# Redesigning a nanobody against the thioesterase PaaI

The target was the bacterial acyl-coenzyme A thioesterase PaaI.

Target sequence: MKDPFMAHLGFAVLHLAPGEAVVAGEVGEAHLNLHGTAHGGFLYALADSAFALASNSRGPAVALSCRMDYFRPLALGARVEARAKEVNLSRRTATYEVEVVAEGKKVALFIGTVFRLGGEAA

Starting nanobody, numbered sequentially rather than by an antibody scheme: EVQLVESGGGLVQTGGSLRLSCTASGSISSLFYTGWYRQVPGTQYELVAGIVNEWLIYYEDSVKGRFTISRDNAKNTLYLQMNSLKPEDTGMYYCAGVRLPDLEDSWGQGTQVTVSS

Modelled complex:
Amino acid sequence: MKDPFMAHLGFAVLHLAPGEAVVAGEVGEAHLNLHGTAHGGFLYALADSAFALASNSRGPAVALSCRMDYFRPLALGARVEARAKEVNLSRRTATYEVEVVAEGKKVALFIGTVFRLGGEAA
Amino acid sequence: EVQLVESGGGLVQTGGSLRLSCTASGSISSLFYTGWYRQVPGTQYELVAGIVNEWLIYYEDSVKGRFTISRDNAKNTLYLQMNSLKPEDTGMYYCAGVRLPDLEDSWGQGTQVTVSS
């Protein structure tokens, strides 16, 4: 369930169901940018992990496009969650919204679409 | 629309090998996704292997290490090399392709693979 990158970053899977996933992390010293707040790449990895789990819960899928908007910085020691939910499911694509939250506040929003490899002939 | 035609199926004994081919009527390089699926009549299709965006390769767990998918754009052909075949691999094998942005599937008519014990 947890890939080597998630293990390296210390992520934990809190919830996994069809089309849904919650992944948690904590901002450590290795995750900081030059300003001393959580690196955007760390938060992206958290959101992407939840997205991958949620999308692949419906069968094999690979990322087609992803986008993330950042709203708030996070300090060292902050506990953060990425909460993925399915907002569209089709034969060949599915789209997920991932809220990144810390201390009750939305710190980022991720939108991702996967290409679904599973298919059926009529 | 791209038309796909499979070939190379047949009867082999357990442990044998087959190479399936799928030839496209148009340029195969225009297909964002190409893959192989298999079905025993009366069951759902099973994804066997796929190539996304010319380089990202996926294999179903049951075939990893035994099957190799490849694509030759110059020959307009998708291949599936099947080694160490098992009776469980028996089925009708189909190739499929998907072109962006319309996301419509194109499927071949299939080629039968039968693995005897």

Every structure and binding outcome described here came from computational prediction, not from measurement.

1. Following D105Y, the target was predicted to be bound worse than by the parent sequence, here the starting nanobody. Asp105, in the binder's CDR3 loop, had formed salt bridges with the target's Arg91 and Arg92. Tyrosine has no negative charge to offer these arginines, which probably explains the loss, although the candidate could not be placed reliably on the target. The replacement was dropped.

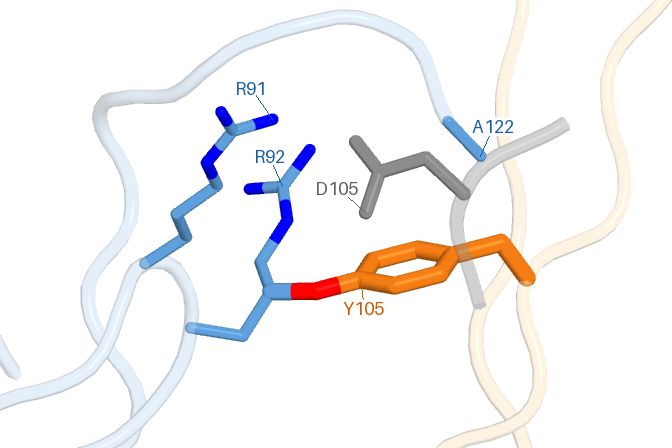
D105Y near target Arg91, Arg92 and Ala122, with the old side chain in gray, the new one in orange and target residues in blue. In every panel, a dashed line is a polar contact in that particular model; the discussion ignores those that don't recur across predictions.

2. Relative to the parent sequence, V98I with L103H did not appreciably alter the predicted association with the target. Both original CDR3 residues had rested against the target's Arg92 and Phe115. Ile98 kept only Phe115, and His103 found no lasting partner. Elsewhere, the binder's Pro101 picked up target Leu64 and Phe115, while its Trp107 left target Ala121. Gains and losses may have balanced, and neither replacement was kept.

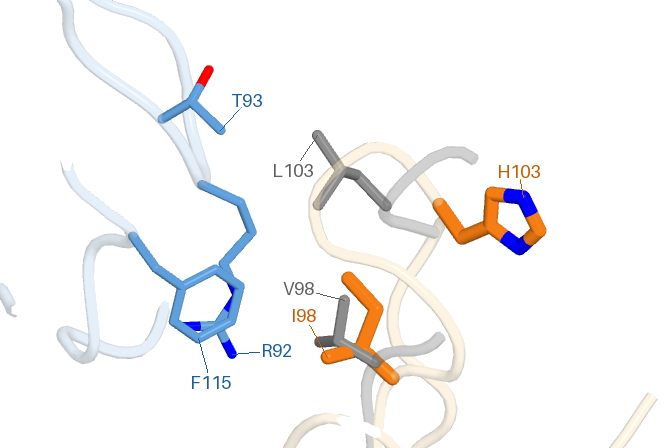
V98I and L103H beside target Arg92, Thr93 and Phe115.

3. The prediction for Y33G was that binding went sharply down. Tyr33, in the binder's CDR1, had lain against the target's Arg92, Phe115 and Leu117. Glycine leaves no side chain to cover that surface, and no trustworthy binding arrangement emerged. Because the replacement came alone, it gave good evidence that the modelled interface depended on a side chain here. Tyr33 stayed.

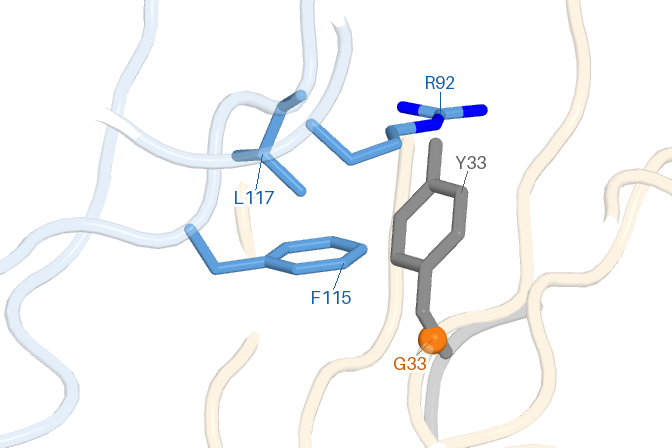
Y33G with target Arg92, Phe115 and Leu117.

4. The computed result for V52I was essentially unaltered binding to the target. Valine and isoleucine at this CDR2 position both touched the target's Leu117. The site apparently had room for one more carbon but gained little from it, and the parent sequence kept its valine.

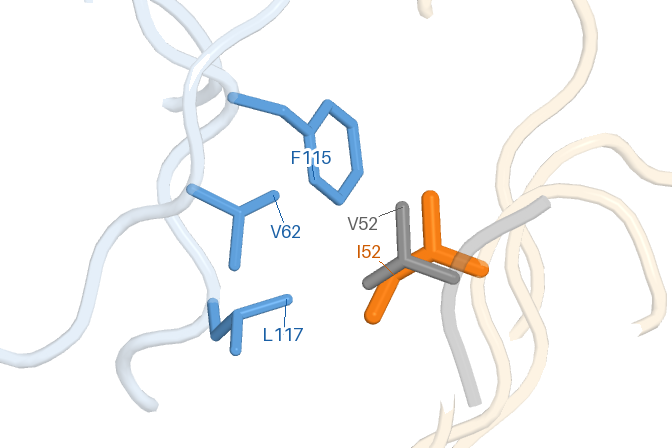
V52I alongside target Val62, Phe115 and Leu117.

5. F32S with L103R made predicted binding much weaker. The binder's Phe32, in CDR1, had covered target Leu64 and Phe115, and its Leu103 had met target Arg92 and Phe115. Serine would strip away hydrophobic cover, while arginine would bring positive charge toward an already positive patch. Either could have done the damage, but the candidate's position was too uncertain to tell, and it was discarded.

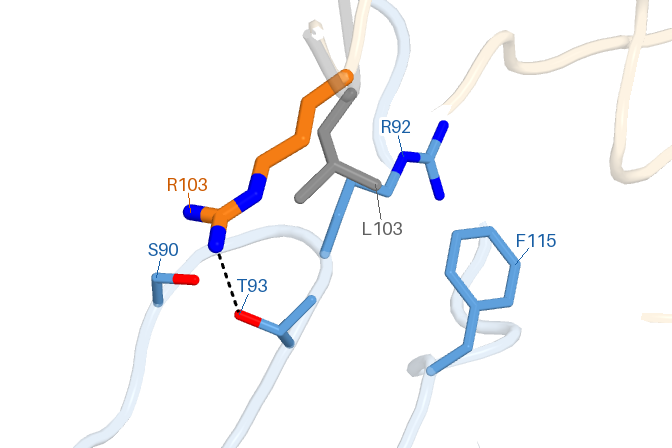
L103R near target Ser90, Arg92, Thr93 and Phe115.

6. Here Y33I and V52M were examined, and modelled binding to the target was greatly diminished. The binder's Tyr33 and Val52 had shared the target's Leu117, with the tyrosine also reaching Arg92 and Phe115. Both new residues were hydrophobic, yet no dependable complex resulted. This suggested that the patch needed a particular shape as well as a greasy surface. The pair was set aside.

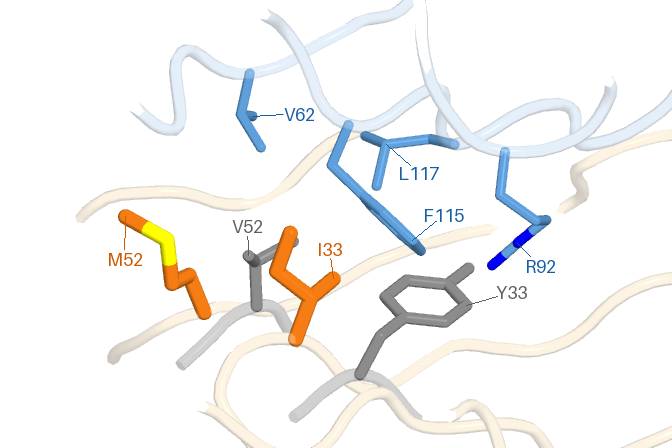
Y33I and V52M among target Val62, Arg92, Phe115 and Leu117.

7. Following F32I and Y58L, the target was expected to be bound far worse than by the parent sequence. The binder lost two aromatic rings: Phe32 from target Leu64 and Phe115, and Tyr58, in CDR2, from target Pro60 and Leu117. The smaller, branched side chains may have covered these surfaces poorly. Their contacts could not be established, and neither was carried forward.

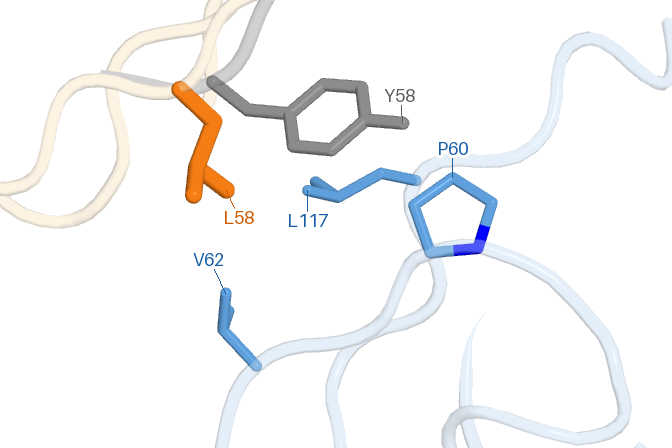
Y58L beside target Pro60, Val62 and Leu117.

8. Relative to the parent sequence, Y33M with Y58F left the computed association about the same. The binder's Met33 held on to target Phe115 and Leu117 but not Arg92, and its Phe58 met target Pro60 and Leu117 just as tyrosine had. The binder's framework residues Leu47 and Trp107 lost touch with target Pro60 and Ala121, respectively. Long, flexible methionine could apparently stand in for the ring at position 33, and the hydroxyl at 58 seemed dispensable. The parent sequence was retained.

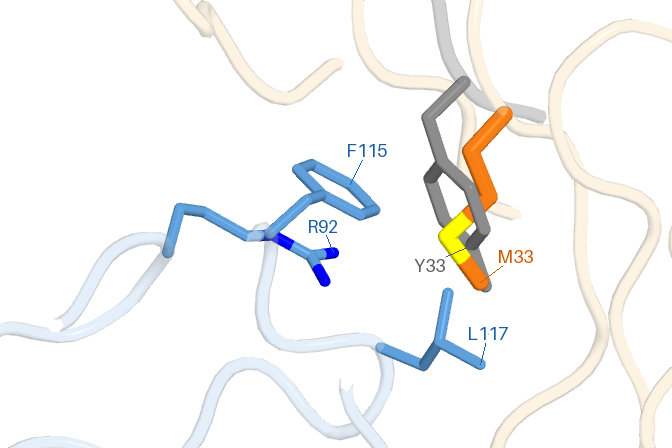
Y33M with target Arg92, Phe115 and Leu117.

9. For Y33V with V98I, the call was that predicted binding fell steeply. The binder's Tyr33 and Val98 had both contacted target Arg92 and Phe115, and the new residues could not be located with confidence. Since V98I had been tolerated in candidate 2, suspicion fell on Val33, probably too short to span target Phe115 and Leu117. The candidate was rejected.

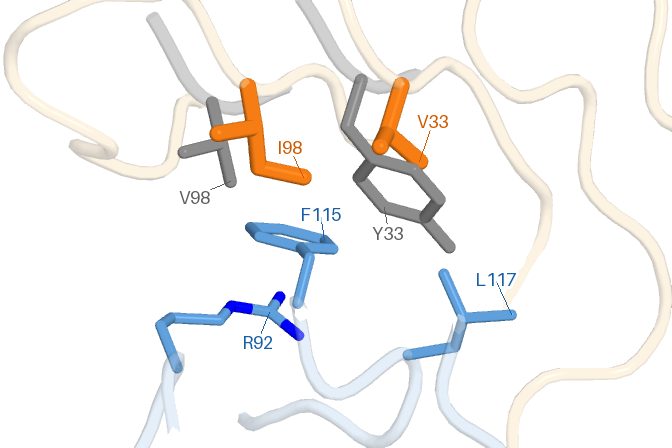
Y33V and V98I near target Arg92, Phe115 and Leu117.

10. Computation for Y58R with D105E gave roughly unaltered binding to the target. The binder's Glu105 preserved the salt bridges to target Arg91 and Arg92, suggesting that charge mattered more there than exact length. Its Arg58 gave up target Pro60 but stayed against Leu117 and formed a hydrogen bond to the backbone of target Ala61. Neither replacement was adopted.

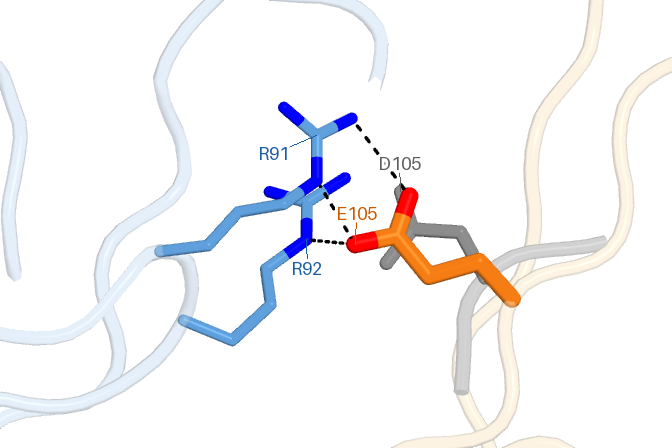
D105E beside target Arg91 and Arg92.

11. Y58I made predicted binding little different. The binder's Ile58 traded target Pro60 for Val62 while keeping Leu117, and its Trp107 slipped off target Ala121. A ring was evidently optional at position 58, which made F32I the likelier culprit in candidate 7, though leucine and isoleucine need not behave alike. Tyr58 remained.

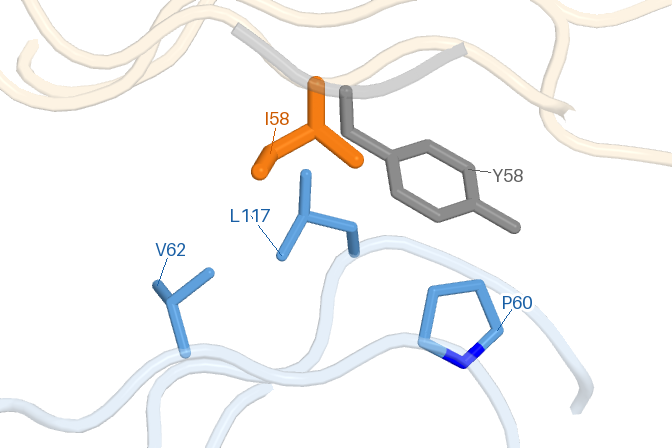
Y58I with target Pro60, Val62 and Leu117.

12. Here N53D and L100R were examined, and predicted binding to the target was enhanced. Neither position 53 in CDR2 nor position 100 in CDR3 touched the target consistently, before or after. The binder's Leu47 and Trp107 even lost their respective contacts with target Pro60 and Ala121. The contacts therefore did not explain the gain, and neither replacement could be credited alone. Both entered the parent sequence.

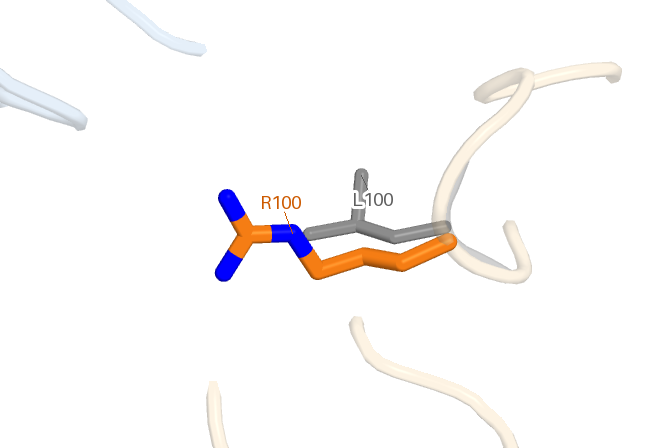
L100R, with no target residue close enough to be drawn.

13. Following F32H and L103A, the target was predicted to be bound worse than by the new parent sequence. The binder's His32 kept target Phe115 but lost Leu64. Its Leu103 had by now only grazed target Leu64, Arg92 and Thr93, and alanine made no stable contact. Binder Val52 and Asp105 no longer pressed against target Leu117 and Arg92, respectively, although binder Leu47 gained target Pro60 and binder Pro101 gained target Leu64. A smaller, more polar ring at position 32 plausibly suited the hydrophobic patch less well, but L103A may have contributed. Both were dropped.

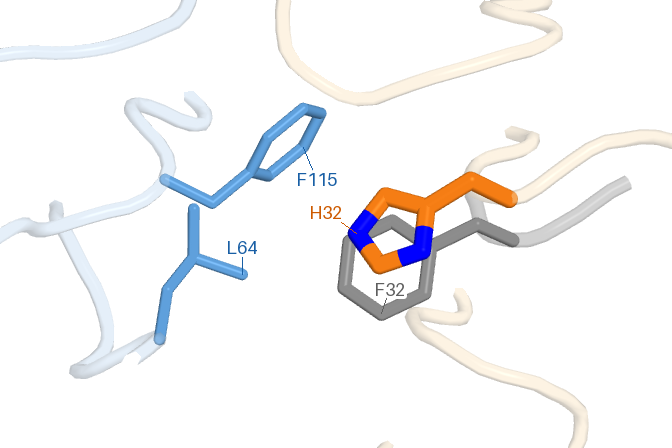
F32H next to target Leu64 and Phe115.

14. Relative to the parent sequence, V52G with L56V greatly weakened the modelled association. In the parent's CDR2, Val52 had nestled against target Val62, Phe115 and Leu117, and Leu56 against target Val62. Both shortened residues lost their hold, and binder Asp105 no longer lay against target Arg92. A new hydrogen bond from binder Tyr33 to the backbone of target Leu117 apparently could not make up for the missing hydrophobic contact. The candidate went no further.

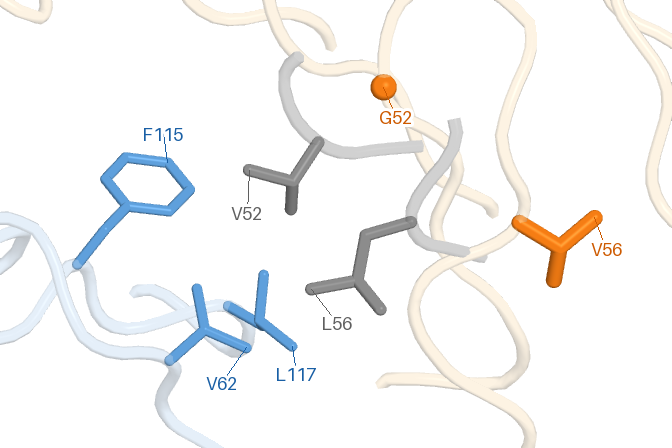
V52G and L56V near target Val62, Phe115 and Leu117.

15. The prediction for F32W with P101E was that binding went up. The binder's Trp32 covered target Leu64 and Phe115, as phenylalanine had, while position 101 made no persistent contact in either form. Its neighbor Arg100 now leaned on target Leu64 and hydrogen-bonded to that residue's backbone. Meanwhile, binder Leu56 left target Val62, and binder Val98 left target Arg92. The larger ring, a CDR3 freed of its proline, or both may have helped Arg100 settle. Both replacements joined the parent sequence.

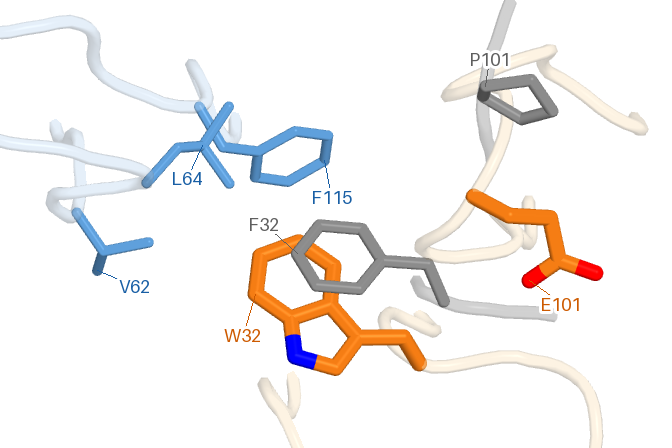
F32W and P101E with target Val62, Leu64 and Phe115.

16. The computed result for Y33L with V98F was far weaker binding to the target. The binder's Tyr33 had sat against target Phe115 and Leu117, with its Val98 also touching Phe115. No convincing complex was found for the candidate. Leucine may have matched the flat ring's footprint poorly, and phenylalanine may have crowded a space suited to valine or isoleucine. Neither was kept.

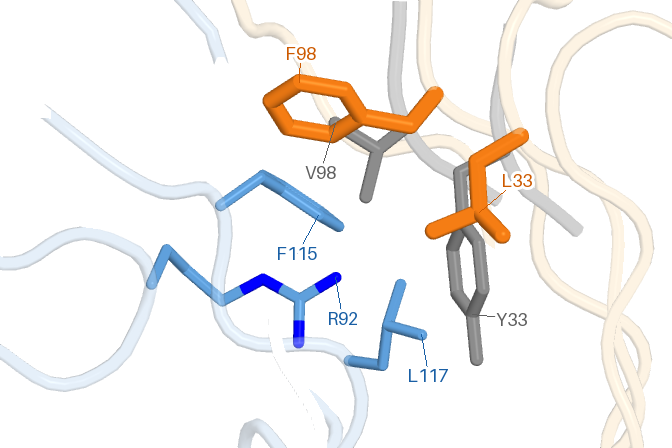
Y33L and V98F beside target Arg92, Phe115 and Leu117.

17. W55V made predicted binding stronger. Neither tryptophan nor valine at this CDR2 position had a regular partner on the target, but the binder's framework residue Tyr37 gained a contact with target Gly118. Removing the bulky ring may have let the nanobody seat itself differently, although the contacts offered no direct explanation. Val55 was carried into the parent sequence.

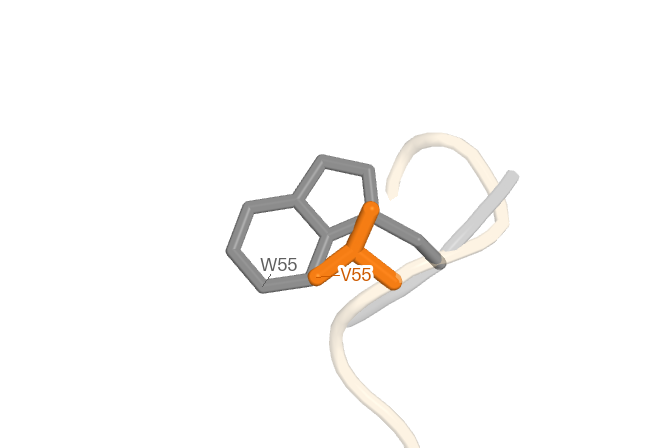
W55V, with no target residue near enough to be shown.

18. Here W32F and D105E were examined, and predicted binding to the target was diminished. In this parent, Trp32 had reached target Val62 as well as Leu64 and Phe115, whereas phenylalanine missed Val62. The binder's Arg100 also lost both its hydrogen bond and its close fit to target Leu64. Glu105 maintained the salt bridges to target Arg91 and Arg92 and had been tolerated in candidate 10, so the smaller ring was the more likely cause. The parent sequence stood.

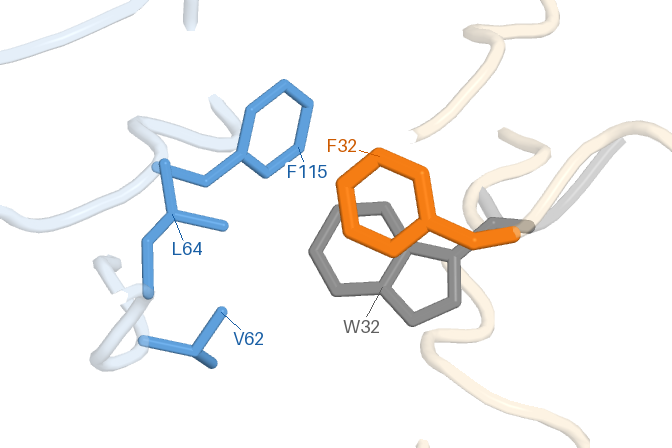
W32F alongside target Val62, Leu64 and Phe115.

The best design overall was candidate 17, carrying F32W, N53D, W55V, L100R and P101E. It was predicted to bind far better than the starting nanobody, and its interface was modelled with confidence.

Final sequence: EVQLVESGGGLVQTGGSLRLSCTASGSISSLWYTGWYRQVPGTQYELVAGIVDEVLIYYEDSVKGRFTISRDNAKNTLYLQMNSLKPEDTGMYYCAGVRREDLEDSWGQGTQVTVSS

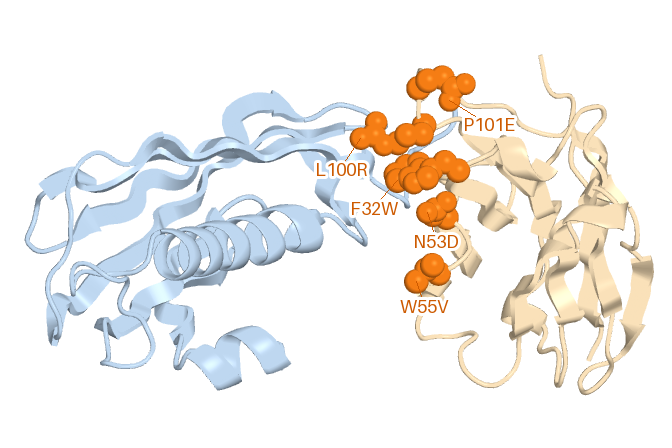
The whole final complex, with the target in pale blue, the binder in pale orange and side chains that differ from the start as orange spheres.

The predictions favored a binder that covered the target's hydrophobic patch of Val62, Leu64, Phe115 and Leu117 with large CDR1 side chains. The best designs had tryptophan at binder position 32 and tyrosine at 33, where methionine was the only tolerated alternative among those tried. Valine or isoleucine suited the supporting positions 52 and 98. Position 58 was more forgiving, accepting tyrosine, phenylalanine, isoleucine or arginine, all of which reached target Leu117.

Around that core, the predictions favored an acidic residue at binder position 105, facing target Arg91 and Arg92, and an Arg100 able to reach the backbone of target Leu64. The binder's framework completed the interface, though it was never varied: Tyr37 hydrogen-bonded to target Arg92 and the Leu117 backbone, Leu47 met target Leu117 and Gly118, and Tyr45 met target Ala121. Valine was preferred to tryptophan at binder position 55, even without direct contact.

The clearest things to avoid in the binder were removing the side chain at 33 and giving up the negative charge at 105. Predicted binding also fell with branched aliphatic residues at 33, serine, isoleucine or histidine at 32, shortened side chains at 52 and 56, and phenylalanine at 98, although each of those warnings came from replacements made in pairs.